The target was a eukaryotic Sm domain-containing protein.

Target sequence: MSTGGAEKPGSGVGGGGGGSVKTPSDFLKSIRGRPVVVKLNSGVDYRGILACLDGYMNIAMEQTEEYVNGQLKNKYGDAFIRGNNVLYISTSKQTLTDGA

Starting nanobody (VHH), numbered sequentially along the chain: QVKLQESGGGLVQPGGSLRLSCASSVPVSSIRILGWYRQAPGKQRELVAGIIRSGVTDYADSVKGRFTISRDDAKNTVFLQMNSLTTEDTAVYYCNAFVVRGDDDYDYWGQGTQVTVSS

Predicted starting complex, target first:
Amino acid sequence: MSTGGAEKPGSGVGGGGGGSVKTPSDFLKSIRGRPVVVKLNSGVDYRGILACLDGYMNIAMEQTEEYVNGQLKNKYGDAFIRGNNVLYISTSKQTLTDGA
Amino acid sequence: QVKLQESGGGLVQPGGSLRLSCASSVPVSSIRILGWYRQAPGKQRELVAGIIRSGVTDYADSVKGRFTISRDDAKNTVFLQMNSLTTEDTAVYYCNAFVVRGDDDYDYWGQGTQVTVSS
Repeated sequence: MSTGGAEKPGSGVGGGGGGSVKTPSDFLKSIRGRPVVVKLNSGVDYRGILACLDGYMNIAMEQTEEYVNGQLKNKYGDAFIRGNNVLYISTSKQTLTDGA
Repeated sequence: QVKLQESGGGLVQPGGSLRLSCASSVPVSSIRILGWYRQAPGKQRELVAGIIRSGVTDYADSVKGRFTISRDDAKNTVFLQMNSLTTEDTAVYYCNAFVVRGDDDYDYWGQGTQVTVSS
């Protein structure tokens, strides 16, 4: 049988919180469309607008800037970041750490 | 529901090439993230190549320069051109589509196609 199944992103992760963000999936939905910093395992930061994030932490961003050691190195329009390279995603008050 | 069908796998000698295809039941131009993953026996499934709706791509370091992901919107098909294959590329290759539907997000998977690199 050749049929693949659908998987809902973040559905296998426990650890729901109280109040405003209960699960990693709830946090991810709450930050879509917002300015974020994506820190890579390499130490590089991407700063921009989070357009899309899938269940494997692959990230589509808009208005993206690359920073290395705090210095702006490149400006992109759209960017794609593979999830295995992501150390964490940060907004003003909250951080999501890949693999934590 | 999105249905994905991979094809083009097979047996190939080291140094050879294969082109994988993934046919989609919905317009590929509407899918937010399209990707090719692979899983070798005893290993975790890993993203090999991805393409977002705007056309920007990224690749695993192990395949960069050898593999190319592309999309043909008229054929509703995603391709993976694989060149300079080595035995380390032996795996089942899966097509994945990340789709947003209302308030929910879904990853859809194909059934996979076997690629075997052997002399």

All structures and outcomes here were computed, with each mutation's effect inferred from a predicted interface rather than measured.

## Design 1: T57E/D58K

Both mutations were in CDR2, where T57 grazed target F80, while D58 lay against F80 and formed a salt bridge with target R82. With T57E/D58K, the binder was predicted to rank far below the starting nanobody, which remained the current lead.

No reliable pose emerged. Putting lysine beside an arginine probably turned attraction into repulsion, although T57E may have contributed too.

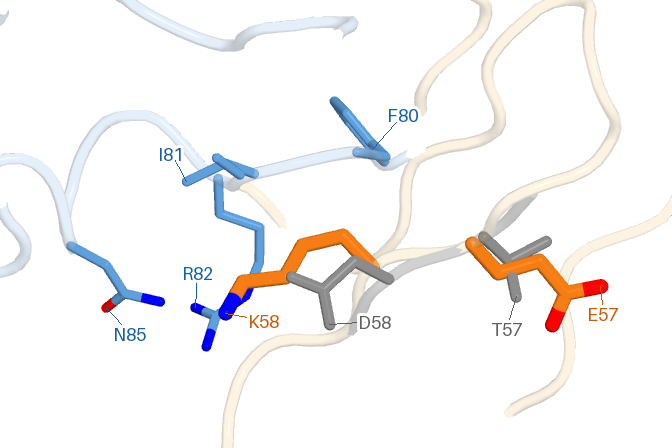
T57E/D58K laid onto the earlier pose near target F80, I81, R82 and N85, with old side chains gray, new ones orange and target residues blue. The close-ups each come from a single predicted structure, whose polar contacts are dashed; the text goes by what most predictions agree on, which may be fewer bonds.

## Design 2: G50I/V100W

G50 in CDR2 only brushed target F80, and V100 in CDR3 only brushed target R32. The modelled interaction lost a great deal of strength against the current lead, and both mutations were dropped.

The binder could not be placed with confidence. Each mutation added considerable bulk, so either could have crowded the interface or distorted its own loop.

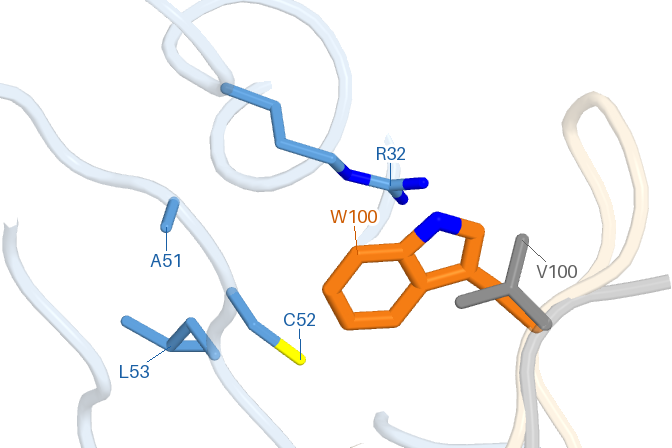
V100W laid onto the earlier pose near target R32, A51, C52 and L53.

## Design 3: T57N

This mutation replaced the CDR2 threonine that grazed target F80. Set against the current lead, the variant's predicted binding was superior, and it became the new lead.

N57 made the same marginal contact, while framework L47 picked up packing against F80. Removing a β-branched side chain may have let CDR2 settle differently, but the contacts offered little explanation.

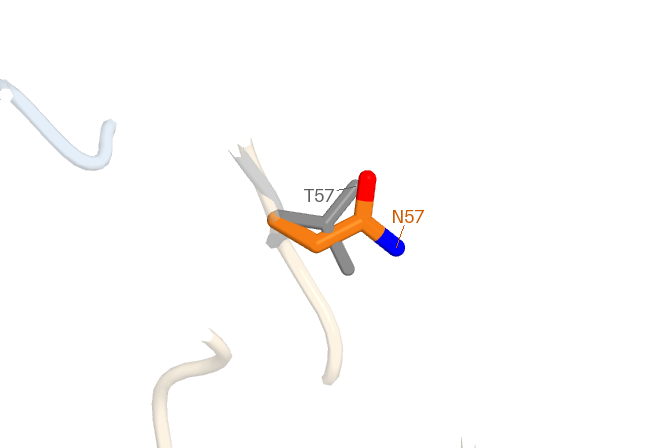
T57N, with the old binder laid onto the new pose and no target residue close enough to draw.

## Design 4: I52V/Y106Q

I52 in CDR2 rested on target A60 and F80, in the β-strands, whereas Y106 in CDR3 had no stable partner. With these mutations, the binder was expected to rank far below the current lead, so neither was kept.

There was no dependable pose to inspect. Valine is one carbon smaller than isoleucine and might have filled the hydrophobic patch less well, but its effect could not be separated from that of Y106Q.

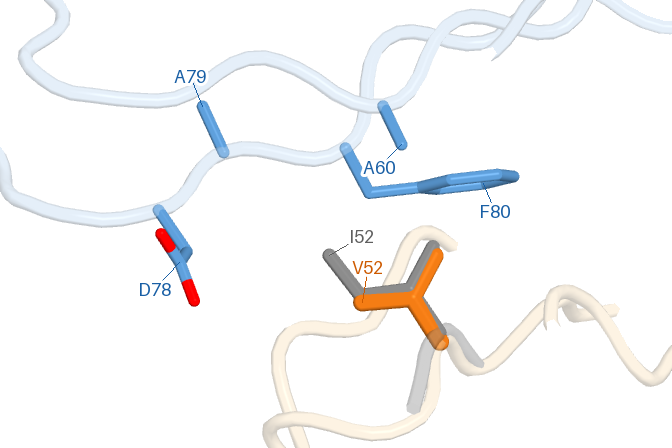
I52V laid onto the earlier pose near target A60, D78, A79 and F80.

## Design 5: Y106L

Here Y106, which made no persistent target contact, was changed alone. The computed interaction kept about the strength of the current lead, and the mutation was not adopted.

L106 found no stable partner either, although neighbouring D107 gained a hydrogen bond to the backbone of target G55. The aromatic ring at 106 appeared dispensable.

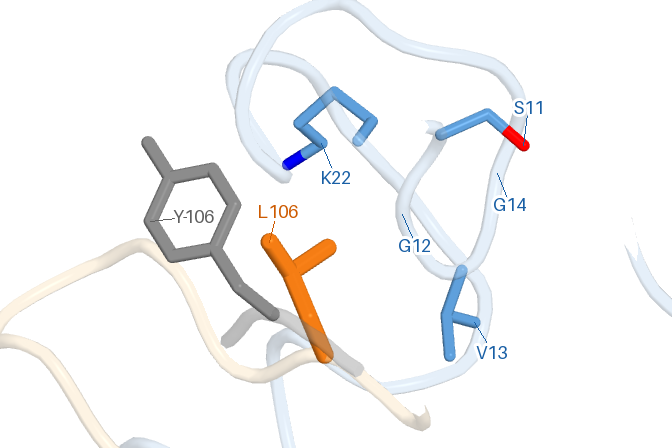
Y106L near target S11, G12, V13, G14 and K22.

## Design 6: N96Q/Y106N

Neither N96 nor Y106, both in CDR3, had a lasting contact with the target. Compared with the current lead, the variant came out superior in predicted binding, and both mutations were carried forward alongside T57N.

The pose shifted. Q96 now packed against target Y56, while N106 remained unengaged. Binder D107 gained packing with Y56 and a hydrogen bond to the target G55 backbone. Binder I33 traded target F80 for L53, binder F98 lost L53, and framework Y37 lost Y56.

Glutamine's extra methylene plausibly provided the reach to the tyrosine ring, though N106 could also have helped by reshaping the loop.

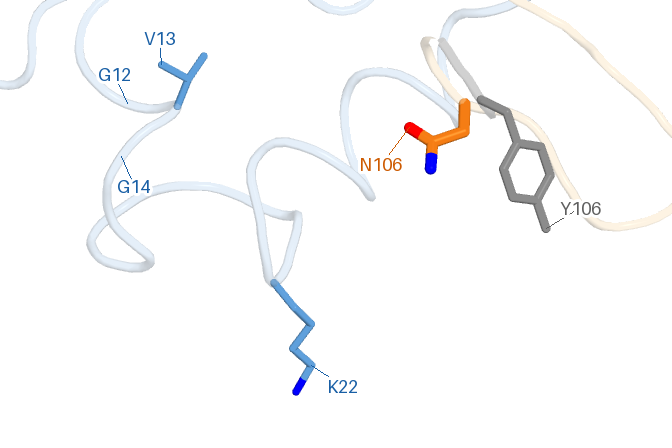
Y106N near target G12, V13, G14 and K22.

## Design 7: I33M/Y59L

I33 in CDR1 nestled among target C52, L53, D54, N58 and I59, and Y59 in CDR2 made a backbone hydrogen bond to target R82. With I33M/Y59L, the binder likely ranked far below the current lead, and the pair was discarded.

L59 kept the backbone bond, and M33 exchanged target L53 for A60 and F80. Farther away, binder Q96 lost its packing with target Y56 and framework W109 lost its hydrogen bond to that residue, although Y37 regained contact with it. The longer methionine may have nudged the binder out of register, but Y59L could share responsibility.

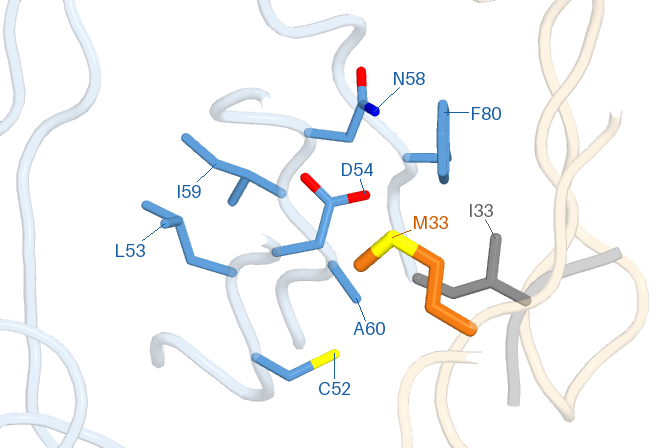
I33M among target C52, L53, D54, N58, I59, A60 and F80.

## Design 8: I52V/D105G

Binder I52 sat against target A60 and F80, and D105 in CDR3 formed a salt bridge with target R32. The predicted interaction lost strength against the current lead, which stayed in place.

V52 still touched both partners, so valine was compatible with the pose in this background. G105 had no stable contact. Losing the salt bridge and loosening the loop with glycine was a plausible cause, perhaps compounded by thinner packing at 52.

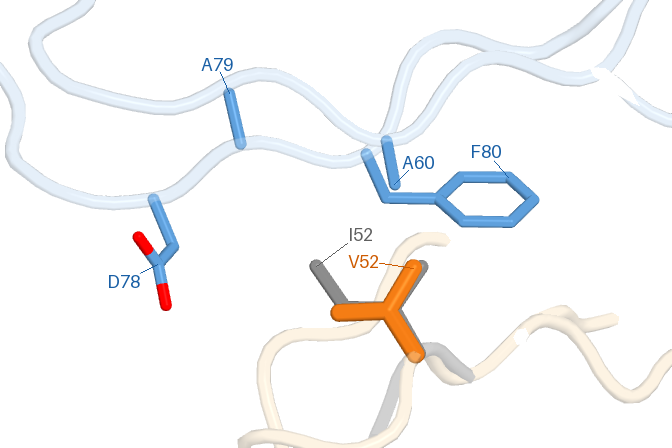
I52V near target A60, D78, A79 and F80.

## Design 9: N57L/D105G

This design paired the same mutation of D105, the salt-bridge partner of target R32, with a change to N57, which skimmed target F80. Its modelled binding was inferior to that of the current lead, and neither mutation was retained.

Neither L57 nor G105 engaged the target consistently. Gains elsewhere, including binder I33 against target F80 and a backbone hydrogen bond from binder L47 to target R82, did not compensate. The similar result from both D105G designs suggested that the acid mattered, though it was never removed alone.

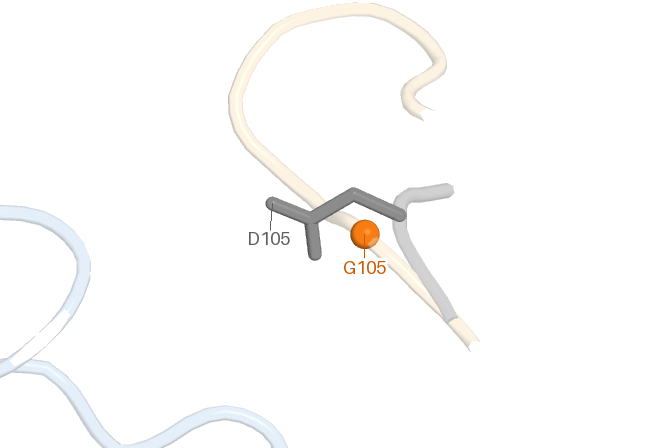
D105G, with the old binder laid onto the new pose and no target residue near enough to show.

## Design 10: R32F/S54R

Binder R32 in CDR1 leaned on target C52, while S54 in CDR2 touched and hydrogen-bonded to target D78. With R32F/S54R, the binder was predicted to fall far below the current lead, and both were set aside.

No trustworthy pose was obtained. Arginine might seem a natural partner for aspartate, but it may have been too long for a spot where serine already reached. The rigid ring at binder position 32 was another possible cause.

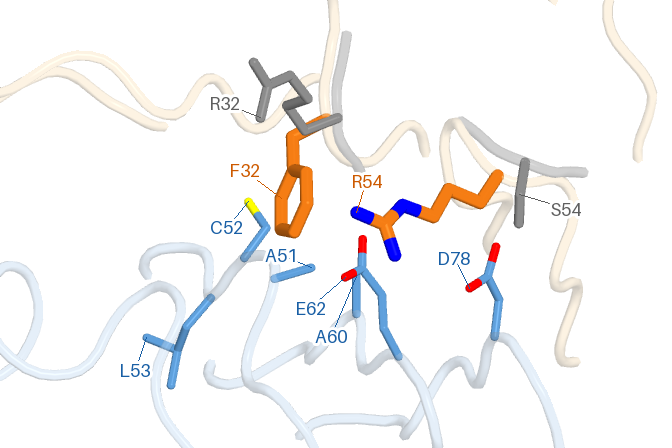
R32F/S54R laid onto the earlier pose near target A51, C52, L53, A60, E62 and D78.

## Design 11: I33R/S54G

Binder I33 occupied the site formed by target C52, L53, D54, N58 and I59, and binder S54 supplied the hydrogen bond to target D78. The computed interaction was much weaker than that of the current lead, so the lead was unchanged.

The pose was too uncertain to read. A long, charged side chain probably suited the enclosed site at 33 poorly, even with target D54 nearby, and glycine removed the hydroxyl available to D78.

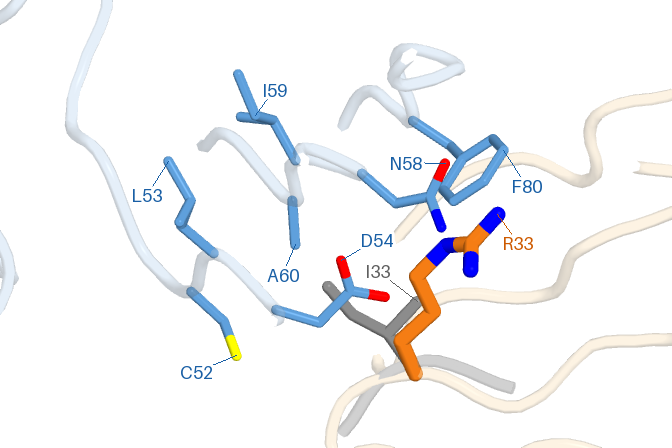
I33R laid onto the earlier pose among target C52, L53, D54, N58, I59, A60 and F80.

## Design 12: V56F/F98A

V56 in CDR2 contacted target D78 and A79, and F98 in CDR3 covered target C52 and D54. Against the current lead, predicted binding was inferior, and the mutations were dropped.

Binder F56 reached target Y76, A79 and F80 but left D78, and binder S54 lost its hydrogen bond to D78. A98 retained only target D54, while binder I33 moved from target L53 and D54 toward A60 and F80. Adding a ring on one side and removing one on the other may have tilted the binder.

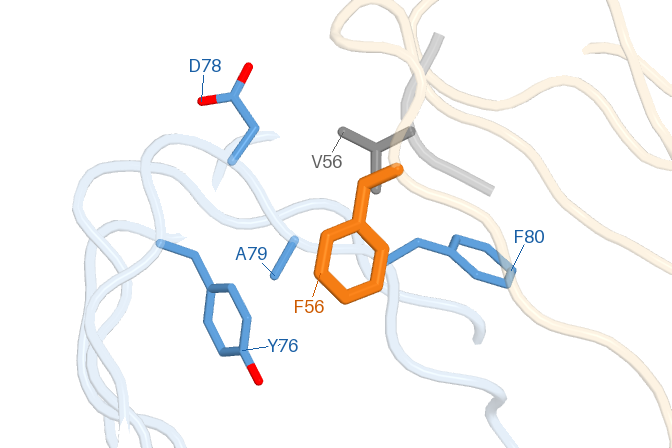
V56F near target Y76, D78, A79 and F80.

## Design 13: R32Y/S54A

These mutations revisited binder R32, which lay against target C52, and binder S54, the hydrogen-bond partner of target D78. With R32Y/S54A, the binder was expected to rank below the current lead, and neither was adopted.

Y32 still touched C52 and A54 still touched D78, but the hydrogen bond was gone. The missing hydroxyl was a likely cost, consistent with the other S54 variants, though each of them carried a second mutation.

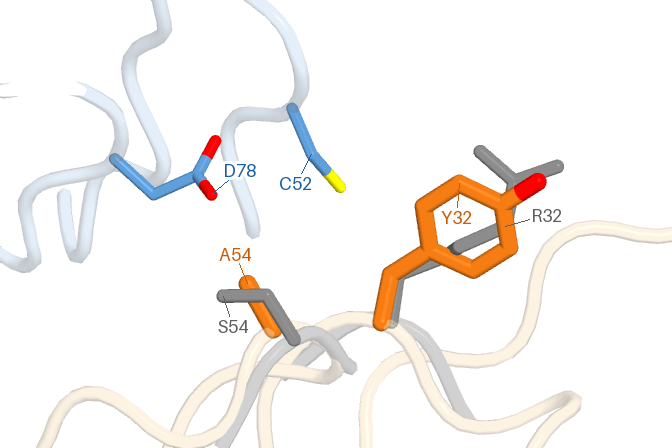
R32Y/S54A near target C52 and D78.

## Design 14: I52M

This time binder I52, which packed against target A60 and F80, was mutated alone. The modelled interaction lost much of its strength relative to the current lead, and isoleucine stayed.

No convincing pose remained. Since methionine is also hydrophobic, shape was probably the issue. β-branched valine had kept these contacts in one design, whereas a longer, flexible chain apparently did not fit.

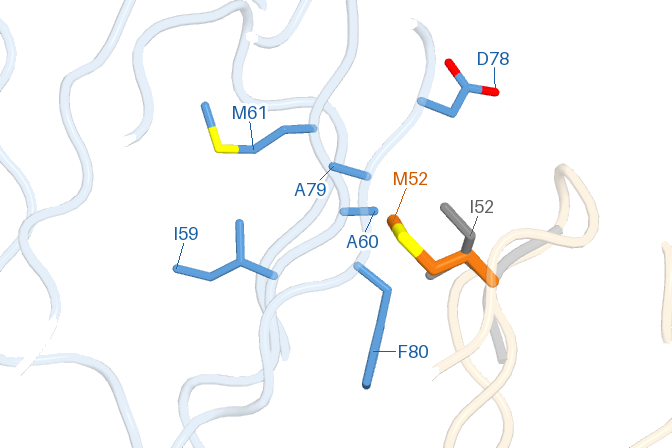
I52M laid onto the earlier pose near target I59, A60, M61, D78, A79 and F80.

## Design 15: F98N

This single mutation replaced the CDR3 ring that covered target C52 and D54. Set against the current lead, the variant was far inferior in predicted binding and was not kept.

N98 touched only D54. Binder Q96 and D107 lost their packing with target Y56 and W109 lost its hydrogen bond to it, although Y37 regained contact. As with alanine, a smaller side chain gave up target C52. The phenylalanine probably both covered that hydrophobic spot and helped position CDR3.

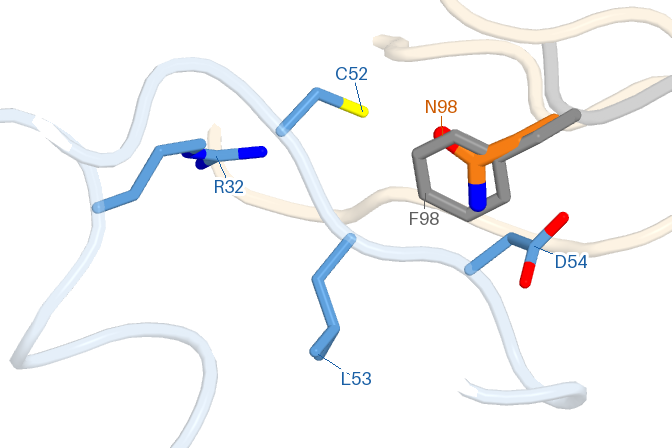
F98N near target R32, C52, L53 and D54.

## Design 16: Y59F/D105E

Binder Y59 hydrogen-bonded through its backbone to target R82, and D105 formed the salt bridge with target R32. With Y59F/D105E, the binder was predicted to rank above the current lead, and both mutations were carried forward.

F59 preserved the backbone bond, which does not involve the tyrosine hydroxyl. E105 kept the bridge to target R32 and also reached K29 in the target helix, adding packing and a salt bridge. The longer acid was the likelier source of the gain, though neither mutation was tested alone.

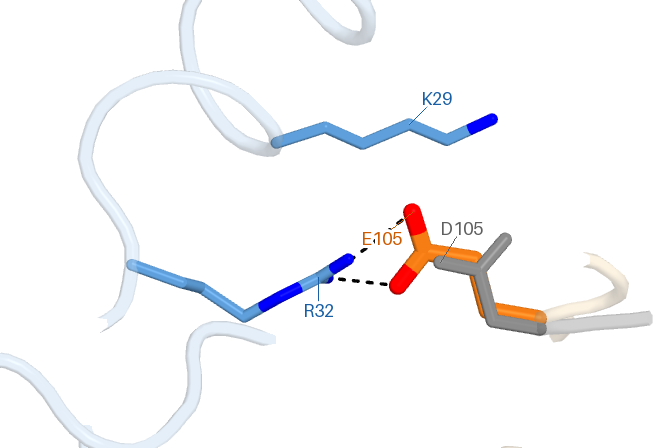
D105E near target K29 and R32, with the old binder laid onto the new pose.

## The resulting nanobody

The best design overall was T57N/Y59F/N96Q/D105E/Y106N. It had a confidently modelled interface and ranked far above the starting nanobody in predicted binding.

Final sequence: QVKLQESGGGLVQPGGSLRLSCASSVPVSSIRILGWYRQAPGKQRELVAGIIRSGVNDFADSVKGRFTISRDDAKNTVFLQMNSLTTEDTAVYYCQAFVVRGDDENDYWGQGTQVTVSS

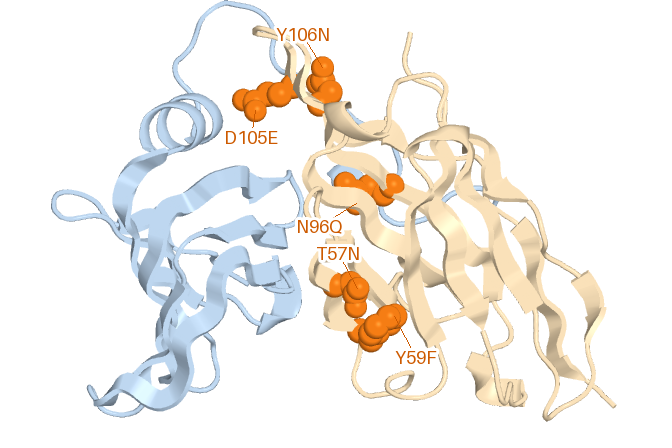
The whole final complex, with the target pale blue, the binder pale orange and side chains that differ from the start as orange spheres.

## What the predictions favored

On the target's strands, the predictions favored closely fitting hydrophobic side chains: binder I33 among target C52, D54, N58 and I59, binder I52 against target A60 and F80, and binder F98 over target C52 and D54. The evidence was clearest at 52 and 98, where single mutations were very costly.

Around that core, they favored matched polar partners: a small hydroxyl at binder 54 for target D78, an acid at binder 58 for target R82, and glutamate at binder 105 for target K29 and R32. Binder Q96, D107 and W109 gathered around target Y56. These preferences rested on modelled contacts and paired mutations, so they were less certain. Asparagine was favored over threonine at binder 57 for unclear reasons, and 106 did not need a ring.

The changes to avoid were methionine at binder 52 and a small polar residue at 98. More tentatively, the predictions also disfavored longer or charged side chains at binder 33, extra bulk at 50 or 100, and removing the hydroxyl at 54 or the negative charge at 58 or 105.